Designing a minibinder against bacterial acylphosphatase

The target is a bacterial acylphosphatase, a small enzyme that hydrolyzes acyl phosphates.

Target sequence: MIEPKSFTHPARLHALVEGHVQGVGFRYFVLNRAQELNLTGWVRNTAEGDVEVVAEGEREVLDVLLEALHQGPRSSYVTRVRENWEPHLGEFRIFDVRSSF

The binder is a helical miniprotein of 80 residues, with this starting sequence: MSREEIREIILKLIKGELSEEEVDKALDILMEAAKTPDDEDFLNDVAVFLVENKSDDPHLKKTGEKLLKRLKEAKKRRAQ

This is the structural model for those sequences.
């Protein structure tokens, strides 16, 4: 039997990652990290050349994800991460890659 | 095949849980499942990640190189 998740500080991170971030494995890097952290949400490439991430979970765990977004995978070069903190809505059941599979 | 099944195949590839023969079969499945240019772009993300971020694991690096080769070959066939 799996117990429901219980959050102390539920939060929602909405981040826009700017730089040389598309075509360098960034979306998979985010997916893998979010699954390791048991976060839900999604990642996508934008038409403007950025990577957009929405994630829900514990605030402290989302901070770990945010630090990873500043680093990026080896081939990337992140110039800026624009973060917005939003109320936790419980909108997602998995972490997904949007506009793909 | 469902999106969830495809994601499980990708996770097994990157965790190194598949033999070389199983990797080839899994890559064939993924290439058949890729229906859009964005699907192929995401598979390219997976391949680049394996080659550049798992380079210390020769099995995973080889897996990424095999996927890149398949993506390149698929692009050539569409250009004909």
């Amino acid at each position: 039997m799996i117990e429901p998740k219980s959050f102390t500080h539920p939060a929602r991170l909405h981040a826009l990652v700017e730089g040389h971030v598309q075509g360098v494995g960034f979306r998979y890097f985010v997916l893998n990290r979010a699954q390791e952290l048991n976060l839900t949400g999604w990642v996508r490439n934008t038409a403007e050349g950025d990577v957009e991430v929405v994630a829900e979970g514990e605030r402290e765990v989302l901070d770990v994800l945010l630090e990873a977004l500043h680093q990026g995978p080896r081939s990337s070069y992140v110039t800026r991460v624009r973060e917005n903190w939003e109320p936790h809505l419980g909108e997602f059941r998995i972490f997904d890659v949007r506009s793909s599979f | 095949m469902s999106r969830e099944e495809i994601r499980e195949i990708i996770l097994k590839l990157i965790k190194g849980e598949l033999s070389e023969e199983e990797v080839d079969k899994a890559l064939d499945i993924l290439m058949e499942a890729a229906k859009t240019p964005d699907d192929e772009d995401f598979l390219n993300d997976v391949a680049v990640f394996l080659v550049e971020n798992k380079s210390d694991d020769p099995h995973l690096k080889k897996t990424g190189e095999k996927l890149l080769k398949r993506l390149k070959e698929a692009k050539k066939r569409r250009a004909q």

The site on the target includes the Gly23 to Gly25 loop and the following helix, which carries Arg27, Tyr28 and Phe29. It also takes in the Pro73 to Ser75 loop and the C-terminal stretch ending at Phe101. All structures and binding effects described here are computed predictions, not measurements.

Problem: What does p.Val48Tyr do in the binder's third helix?

Solution: Predicted affinity decreases. Valine rests against target Val24, and the much larger tyrosine may not fit beside that loop. The variant cannot be placed reliably on the target, so its contacts are unknown.

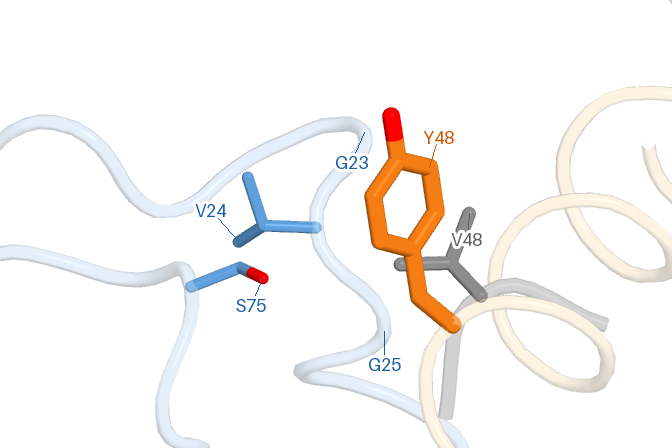
The p.Val48Tyr site near target Gly23, Val24, Gly25 and Ser75, with the old side chain gray, the new one orange and target residues blue. Throughout, dashed lines are the polar contacts of just the one model drawn; the discussion ignores those that don't recur across predictions.

Problem: How does p.Asp39Asn, early in the third helix, fare?

Solution: It is predicted to bind more weakly. Aspartate touches target Phe101 and hydrogen bonds to its backbone. Asparagine has a similar shape, so the lost charge may matter, although the variant's binding geometry is uncertain.

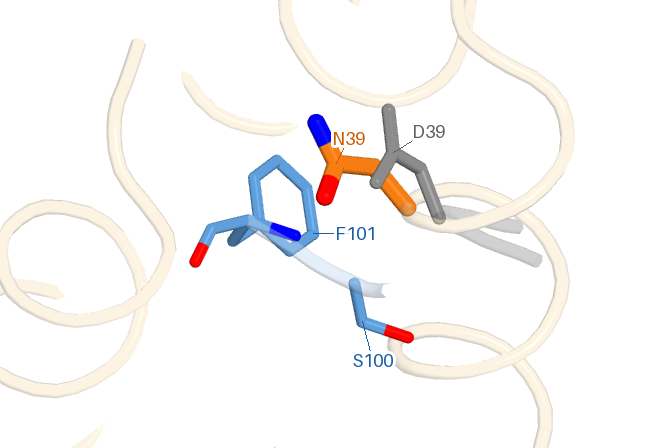
The p.Asp39Asn variant overlaid on the earlier pose, beside target Ser100 and Phe101.

Problem: What about the same exchange further along, p.Asp45Asn?

Solution: The calculation disfavors it. Aspartate lies against target Gly25 and Arg27 and forms a salt bridge with the arginine. A neutral amide cannot form that bridge, a plausible explanation even though no dependable complex emerges.

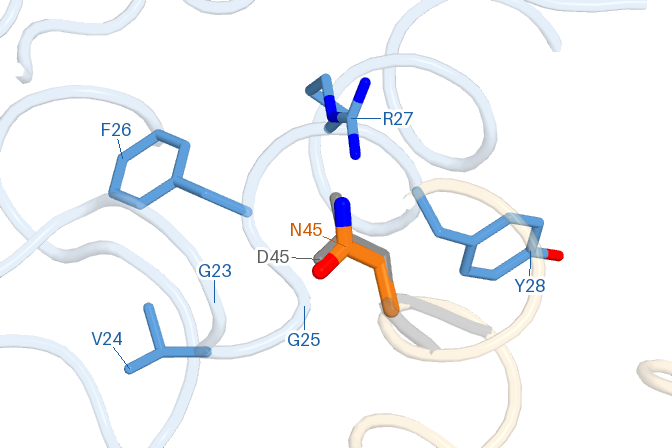
The p.Asp45Asn variant overlaid on the earlier pose, with target Gly23 through Tyr28.

Problem: What follows from p.Leu43Val in the third helix?

Solution: Predicted binding is weaker. Leucine meets target Phe101. Valine is shorter and less suited to a helix, so it may lose that packing, but the model is too uncertain to show this.

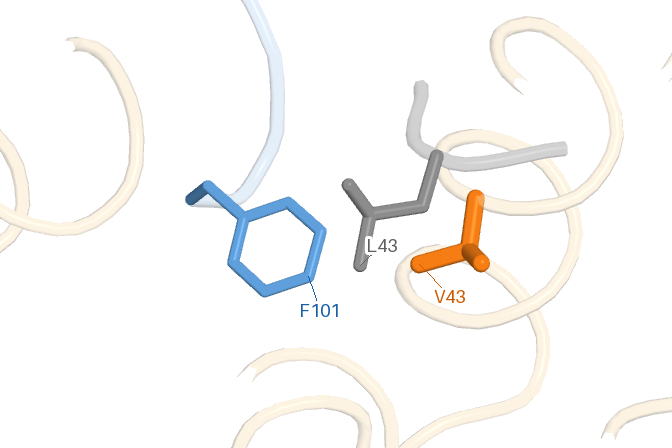
The p.Leu43Val site beside target Phe101.

Problem: How does p.Asp39Glu/p.Asn53Val, at opposite ends of that helix, compare with the running best?

Solution: Predicted affinity falls. Binder Asp39 hydrogen bonds to the backbone of target Phe101, while binder Asn53 touches target Pro73 and bonds to the Arg74 backbone. Glutamate lengthens the first side chain and valine makes the second nonpolar. Their new contacts are unresolved, and neither substitution can be blamed alone.

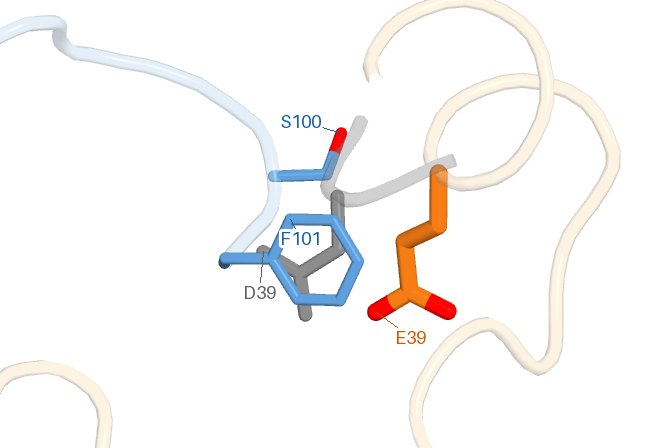
The p.Asp39Glu site with target Ser100 and Phe101.

Problem: What happens with p.Phe49Ile/p.Asn53Met, late in the third helix?

Solution: The pair is disfavored by the calculation. It removes a ring that sits against target Tyr28 and Phe29, along with the amide beside target Pro73 and Arg74. Either loss could matter, and the variant has no trustworthy placement.

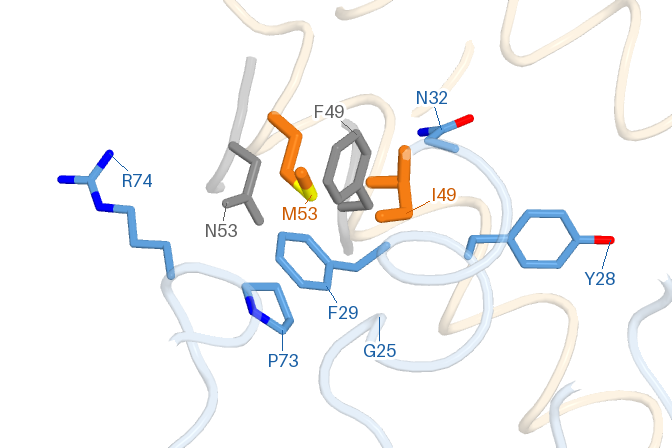
The p.Phe49Ile/p.Asn53Met sites among target Tyr28, Phe29, Pro73 and Arg74.

Problem: What does p.Phe49Met do by itself?

Solution: The variant is predicted to bind more weakly, and its orientation is unclear. Methionine remains hydrophobic, which suggests that target Tyr28 and Phe29 prefer a flat aromatic partner to a flexible chain.

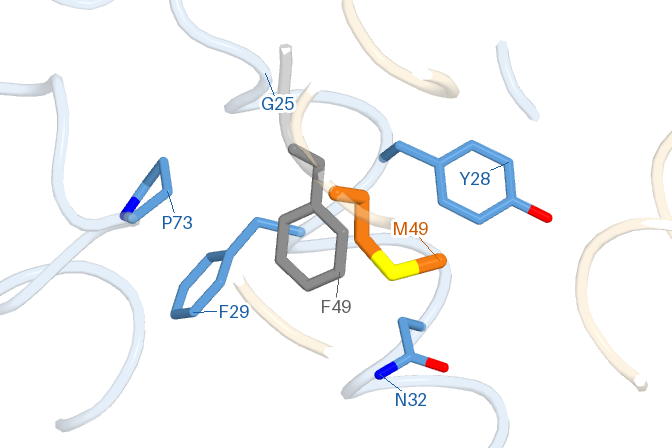
The p.Phe49Met site with target Gly25, Tyr28, Phe29, Asn32 and Pro73.

Problem: How does p.Ile6Leu/p.Lys35Ser, in the first helix and a loop, fare?

Solution: Predicted affinity decreases. Binder Ile6 leans on target Phe101, whereas binder Lys35 has no lasting contact with the target. Altered packing or a change in the loop could be responsible, but there is no reliable complex to examine.

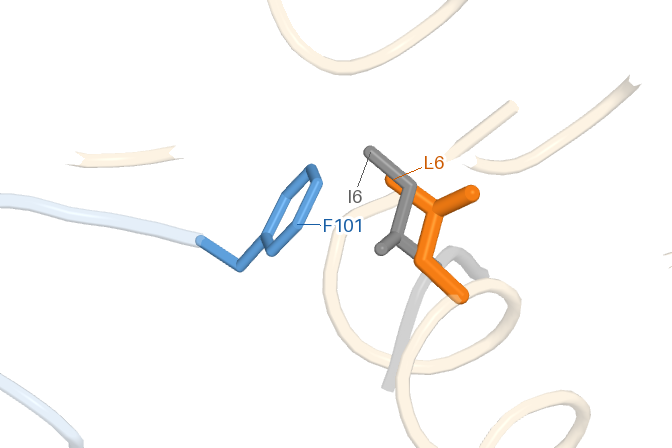
The p.Ile6Leu site next to target Phe101.

Problem: What is the effect of p.Asp41Tyr in the third helix?

Solution: Predicted binding is weaker. Binder Asp41 hydrogen bonds to target Arg27 through its own backbone, which tyrosine could also do. The new contacts are uncertain, but losing a negative charge near arginine may be the cost.

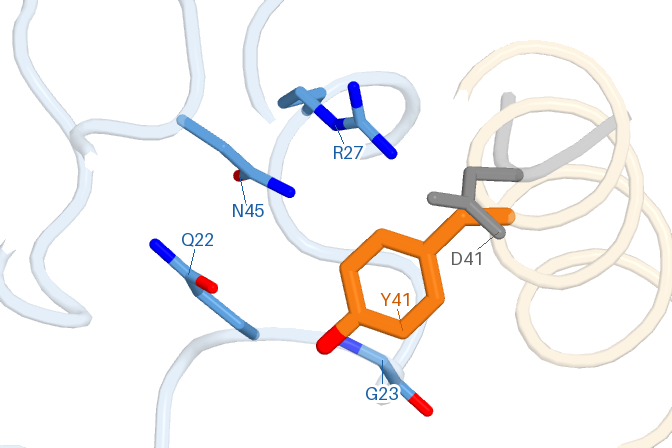
The p.Asp41Tyr site with target Gln22, Gly23, Arg27 and Asn45.

Problem: And p.Glu52Phe, near the end of that helix?

Solution: The calculation disfavors it. Glutamate hydrogen bonds to target Ser75 and, through its backbone, to target Arg74. A phenyl ring probably suits the serine less well, though the variant's position remains unsettled.

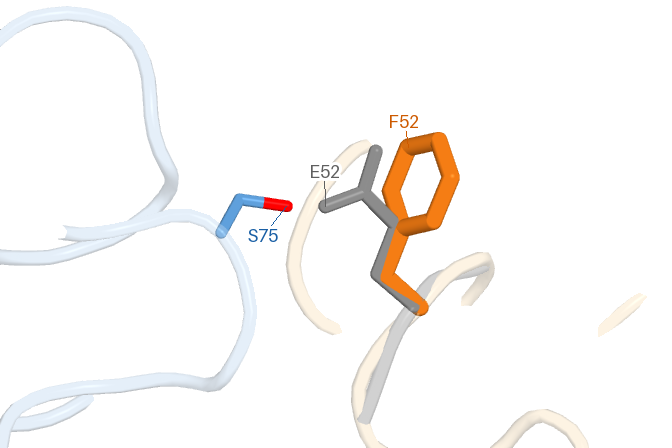
The p.Glu52Phe variant overlaid on the earlier pose, near target Ser75.

Problem: What does p.Val46Leu do in the middle of the third helix?

Solution: It is predicted to bind far more tightly and replaces the starting design as the running best. Both side chains contact target Tyr28, but neighboring binder Asp45 now hydrogen bonds to the backbone of target Val24, Gly25 and Arg27. Leucine's longer reach and greater helix preference may seat the helix so that this carboxylate meets the backbone amides.

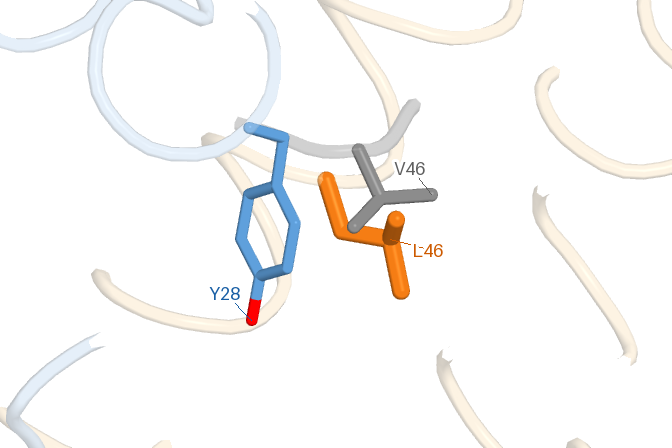
The p.Val46Leu site against target Tyr28.

Problem: How does the isomer swap p.Leu46Ile compare?

Solution: Predicted affinity decreases sharply, so leucine stays. Isoleucine still touches target Tyr28, but binder Asp45 loses its bond to the target Val24 backbone. Isoleucine and valine both branch close to the main chain, suggesting that shape matters more here than size.

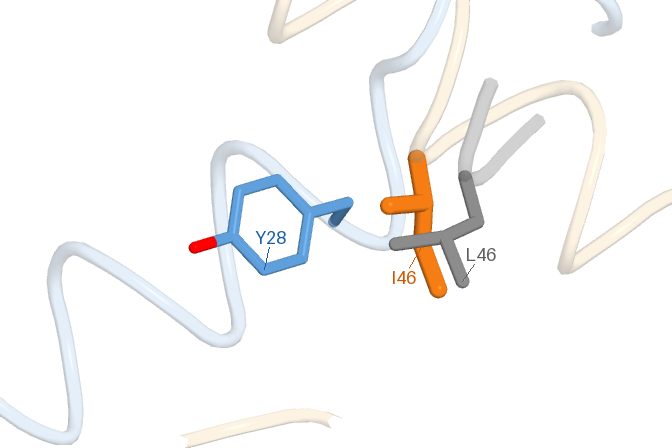
The p.Leu46Ile site against target Tyr28.

Problem: What comes of p.Ile9Leu/p.Pro37Ala, in the first and third helices?

Solution: Predicted binding is stronger, and both substitutions are carried forward. Neither position touches the target consistently, before or after, so contacts do not explain the gain. Both new residues favor helices and might steady the binder, but their separate contributions are unknown.

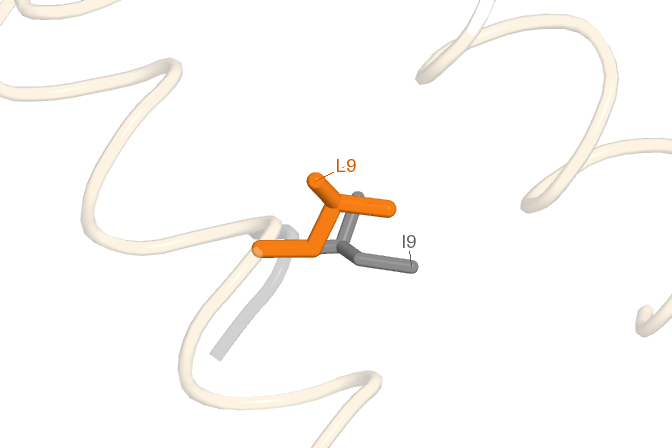
The p.Ile9Leu site, with no target residue close enough to draw.

Problem: What about p.Glu4Phe/p.Leu11His, both in the first helix?

Solution: This variant is predicted to bind far more weakly. Binder position 4 makes no lasting target contact in either form. At position 11, packing against target Leu31 and Gln35 gives way to a hydrogen bond with Gln35. The salt bridge to target Asp96 passes from binder Arg3 to Arg7, and binder Ile14 leaves target Asn32. Lost hydrophobic packing is a plausible cause, although the new phenylalanine may contribute.

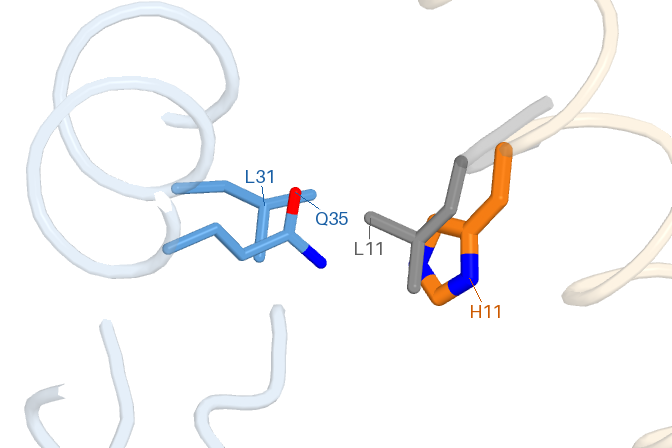
The p.Leu11His site with target Leu31 and Gln35.

Problem: How does p.Phe42Val fare in the third helix?

Solution: Predicted affinity increases, making this the running best. Phenylalanine contacts target Tyr28, Val97, Ser99 and Phe101, of which valine keeps only Tyr28 and Ser99. However, hydrogen bonds appear from binder Asp39 to the target Ser100 backbone, from the binder Asp41 backbone to target Arg27, and from binder Asp45 to the target Phe26 backbone. The smaller side chain may let these polar neighbors settle closer.

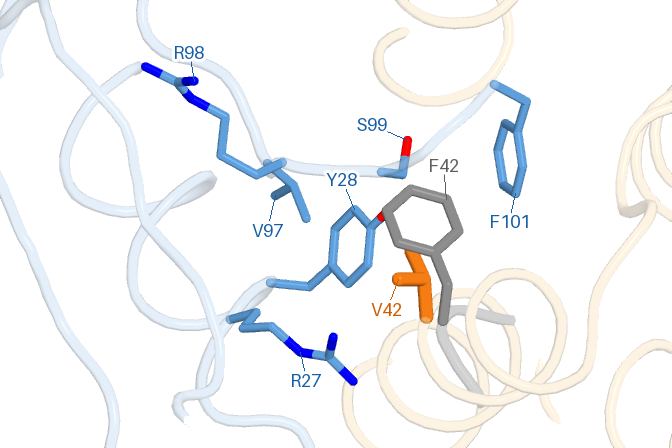
The p.Phe42Val site among target Arg27, Tyr28, Val97, Ser99 and Phe101.

Problem: What does p.Asn53Asp do at the end of that helix?

Solution: Predicted binding is about the same, and the running best keeps asparagine. Aspartate preserves both the contact with target Pro73 and the hydrogen bond to the target Arg74 backbone, so the added charge seems to matter little.

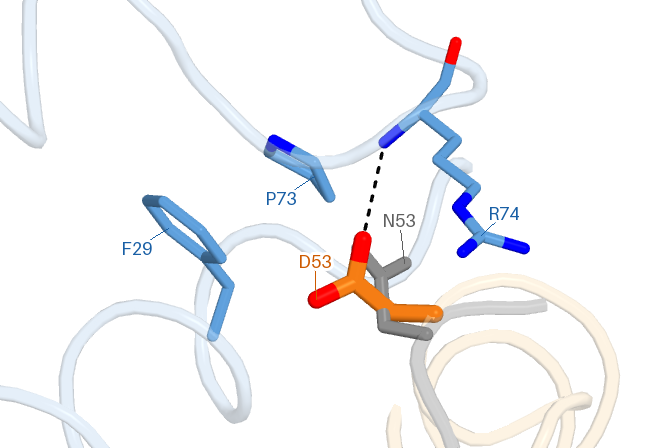
The p.Asn53Asp site with target Phe29, Pro73 and Arg74.

Problem: What happens with p.Asp41Trp in the third helix?

Solution: The calculation disfavors it. Tryptophan keeps the backbone hydrogen bond to target Arg27 but loses the salt bridge that aspartate makes in the running best. Binder Asp39 and Asp45 also lose their bonds to the backbones of target Ser100 and Phe26, respectively, and binder Val42 leaves target Ser99. Together with the tyrosine result, this suggests that a small acid suits the position better than a bulky ring.

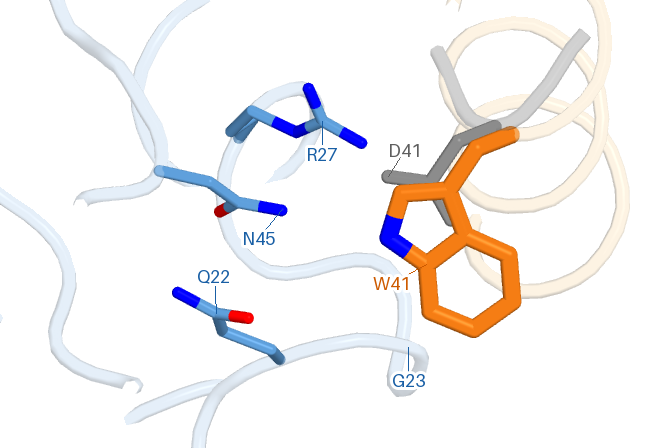
The p.Asp41Trp site with target Gln22, Gly23, Arg27 and Asn45.

Problem: How does p.Asn53Gly compare with the running best?

Solution: Predicted affinity is essentially unchanged, and the substitution is not kept. Glycine gives up the contacts with target Pro73 and Arg74 and only grazes target Phe29, while binder Phe49 leaves target Gly25. New packing of binder Val42 against target Phe101, and of binder Lys54 against target Asn32, may compensate.

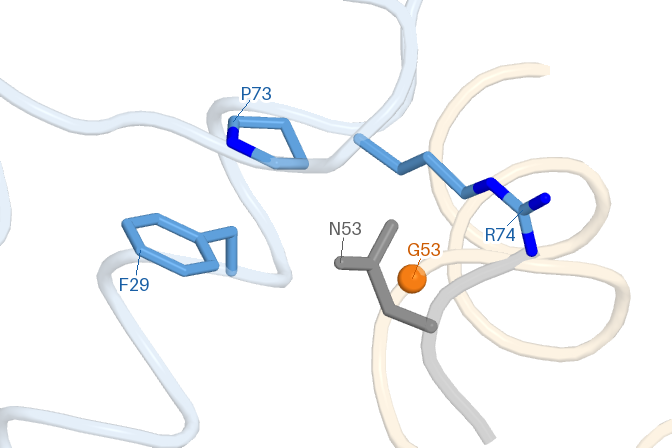
The p.Asn53Gly site with target Phe29, Pro73 and Arg74.

The best design overall carries p.Ile9Leu/p.Pro37Ala/p.Phe42Val/p.Val46Leu. It is predicted to bind far more tightly than the starting design, and its interface is modelled with confidence.

Final sequence: MSREEIRELILKLIKGELSEEEVDKALDILMEAAKTADDEDVLNDLAVFLVENKSDDPHLKKTGEKLLKRLKEAKKRRAQ

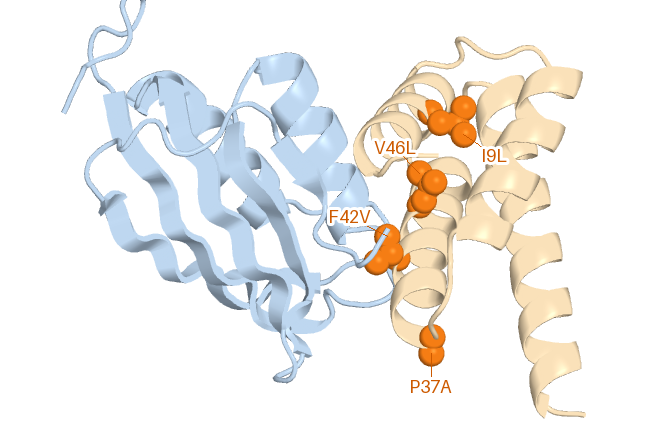
The whole final complex, with the target pale blue, the binder pale orange and side chains that differ from the start as orange spheres.

For this target, the predictions favor a binder helix that combines well-fitted hydrophobic side chains with short acids. At its center, binder Leu46 meets target Tyr28, and Asp45 engages the target backbone from Gly25 to Arg27 while pairing with the arginine's charge. Valine is preferred to phenylalanine at binder position 42, apparently leaving room for polar contacts. Around this center, the calculation favors binder Asp41 beside target Arg27, Asp39 beside target Ser100, Glu52 beside target Ser75, and aromatic Phe49 against target Tyr28 and Phe29. Binder Ile6 and Leu43 cover target Phe101, and binder Leu11 meets target Leu31, though the evidence for positions 6 and 11 comes only from paired substitutions. Away from the interface, binder Leu9 and Ala37 are favored as a pair.

Binder position 53 tolerates asparagine, aspartate or glycine. Elsewhere in the binder, the predictions argue against neutralizing the acids at 39 and 45, placing large rings at 41, 42, 48 or 52, shortening Leu43, removing the ring at 49, or using valine or isoleucine at 46.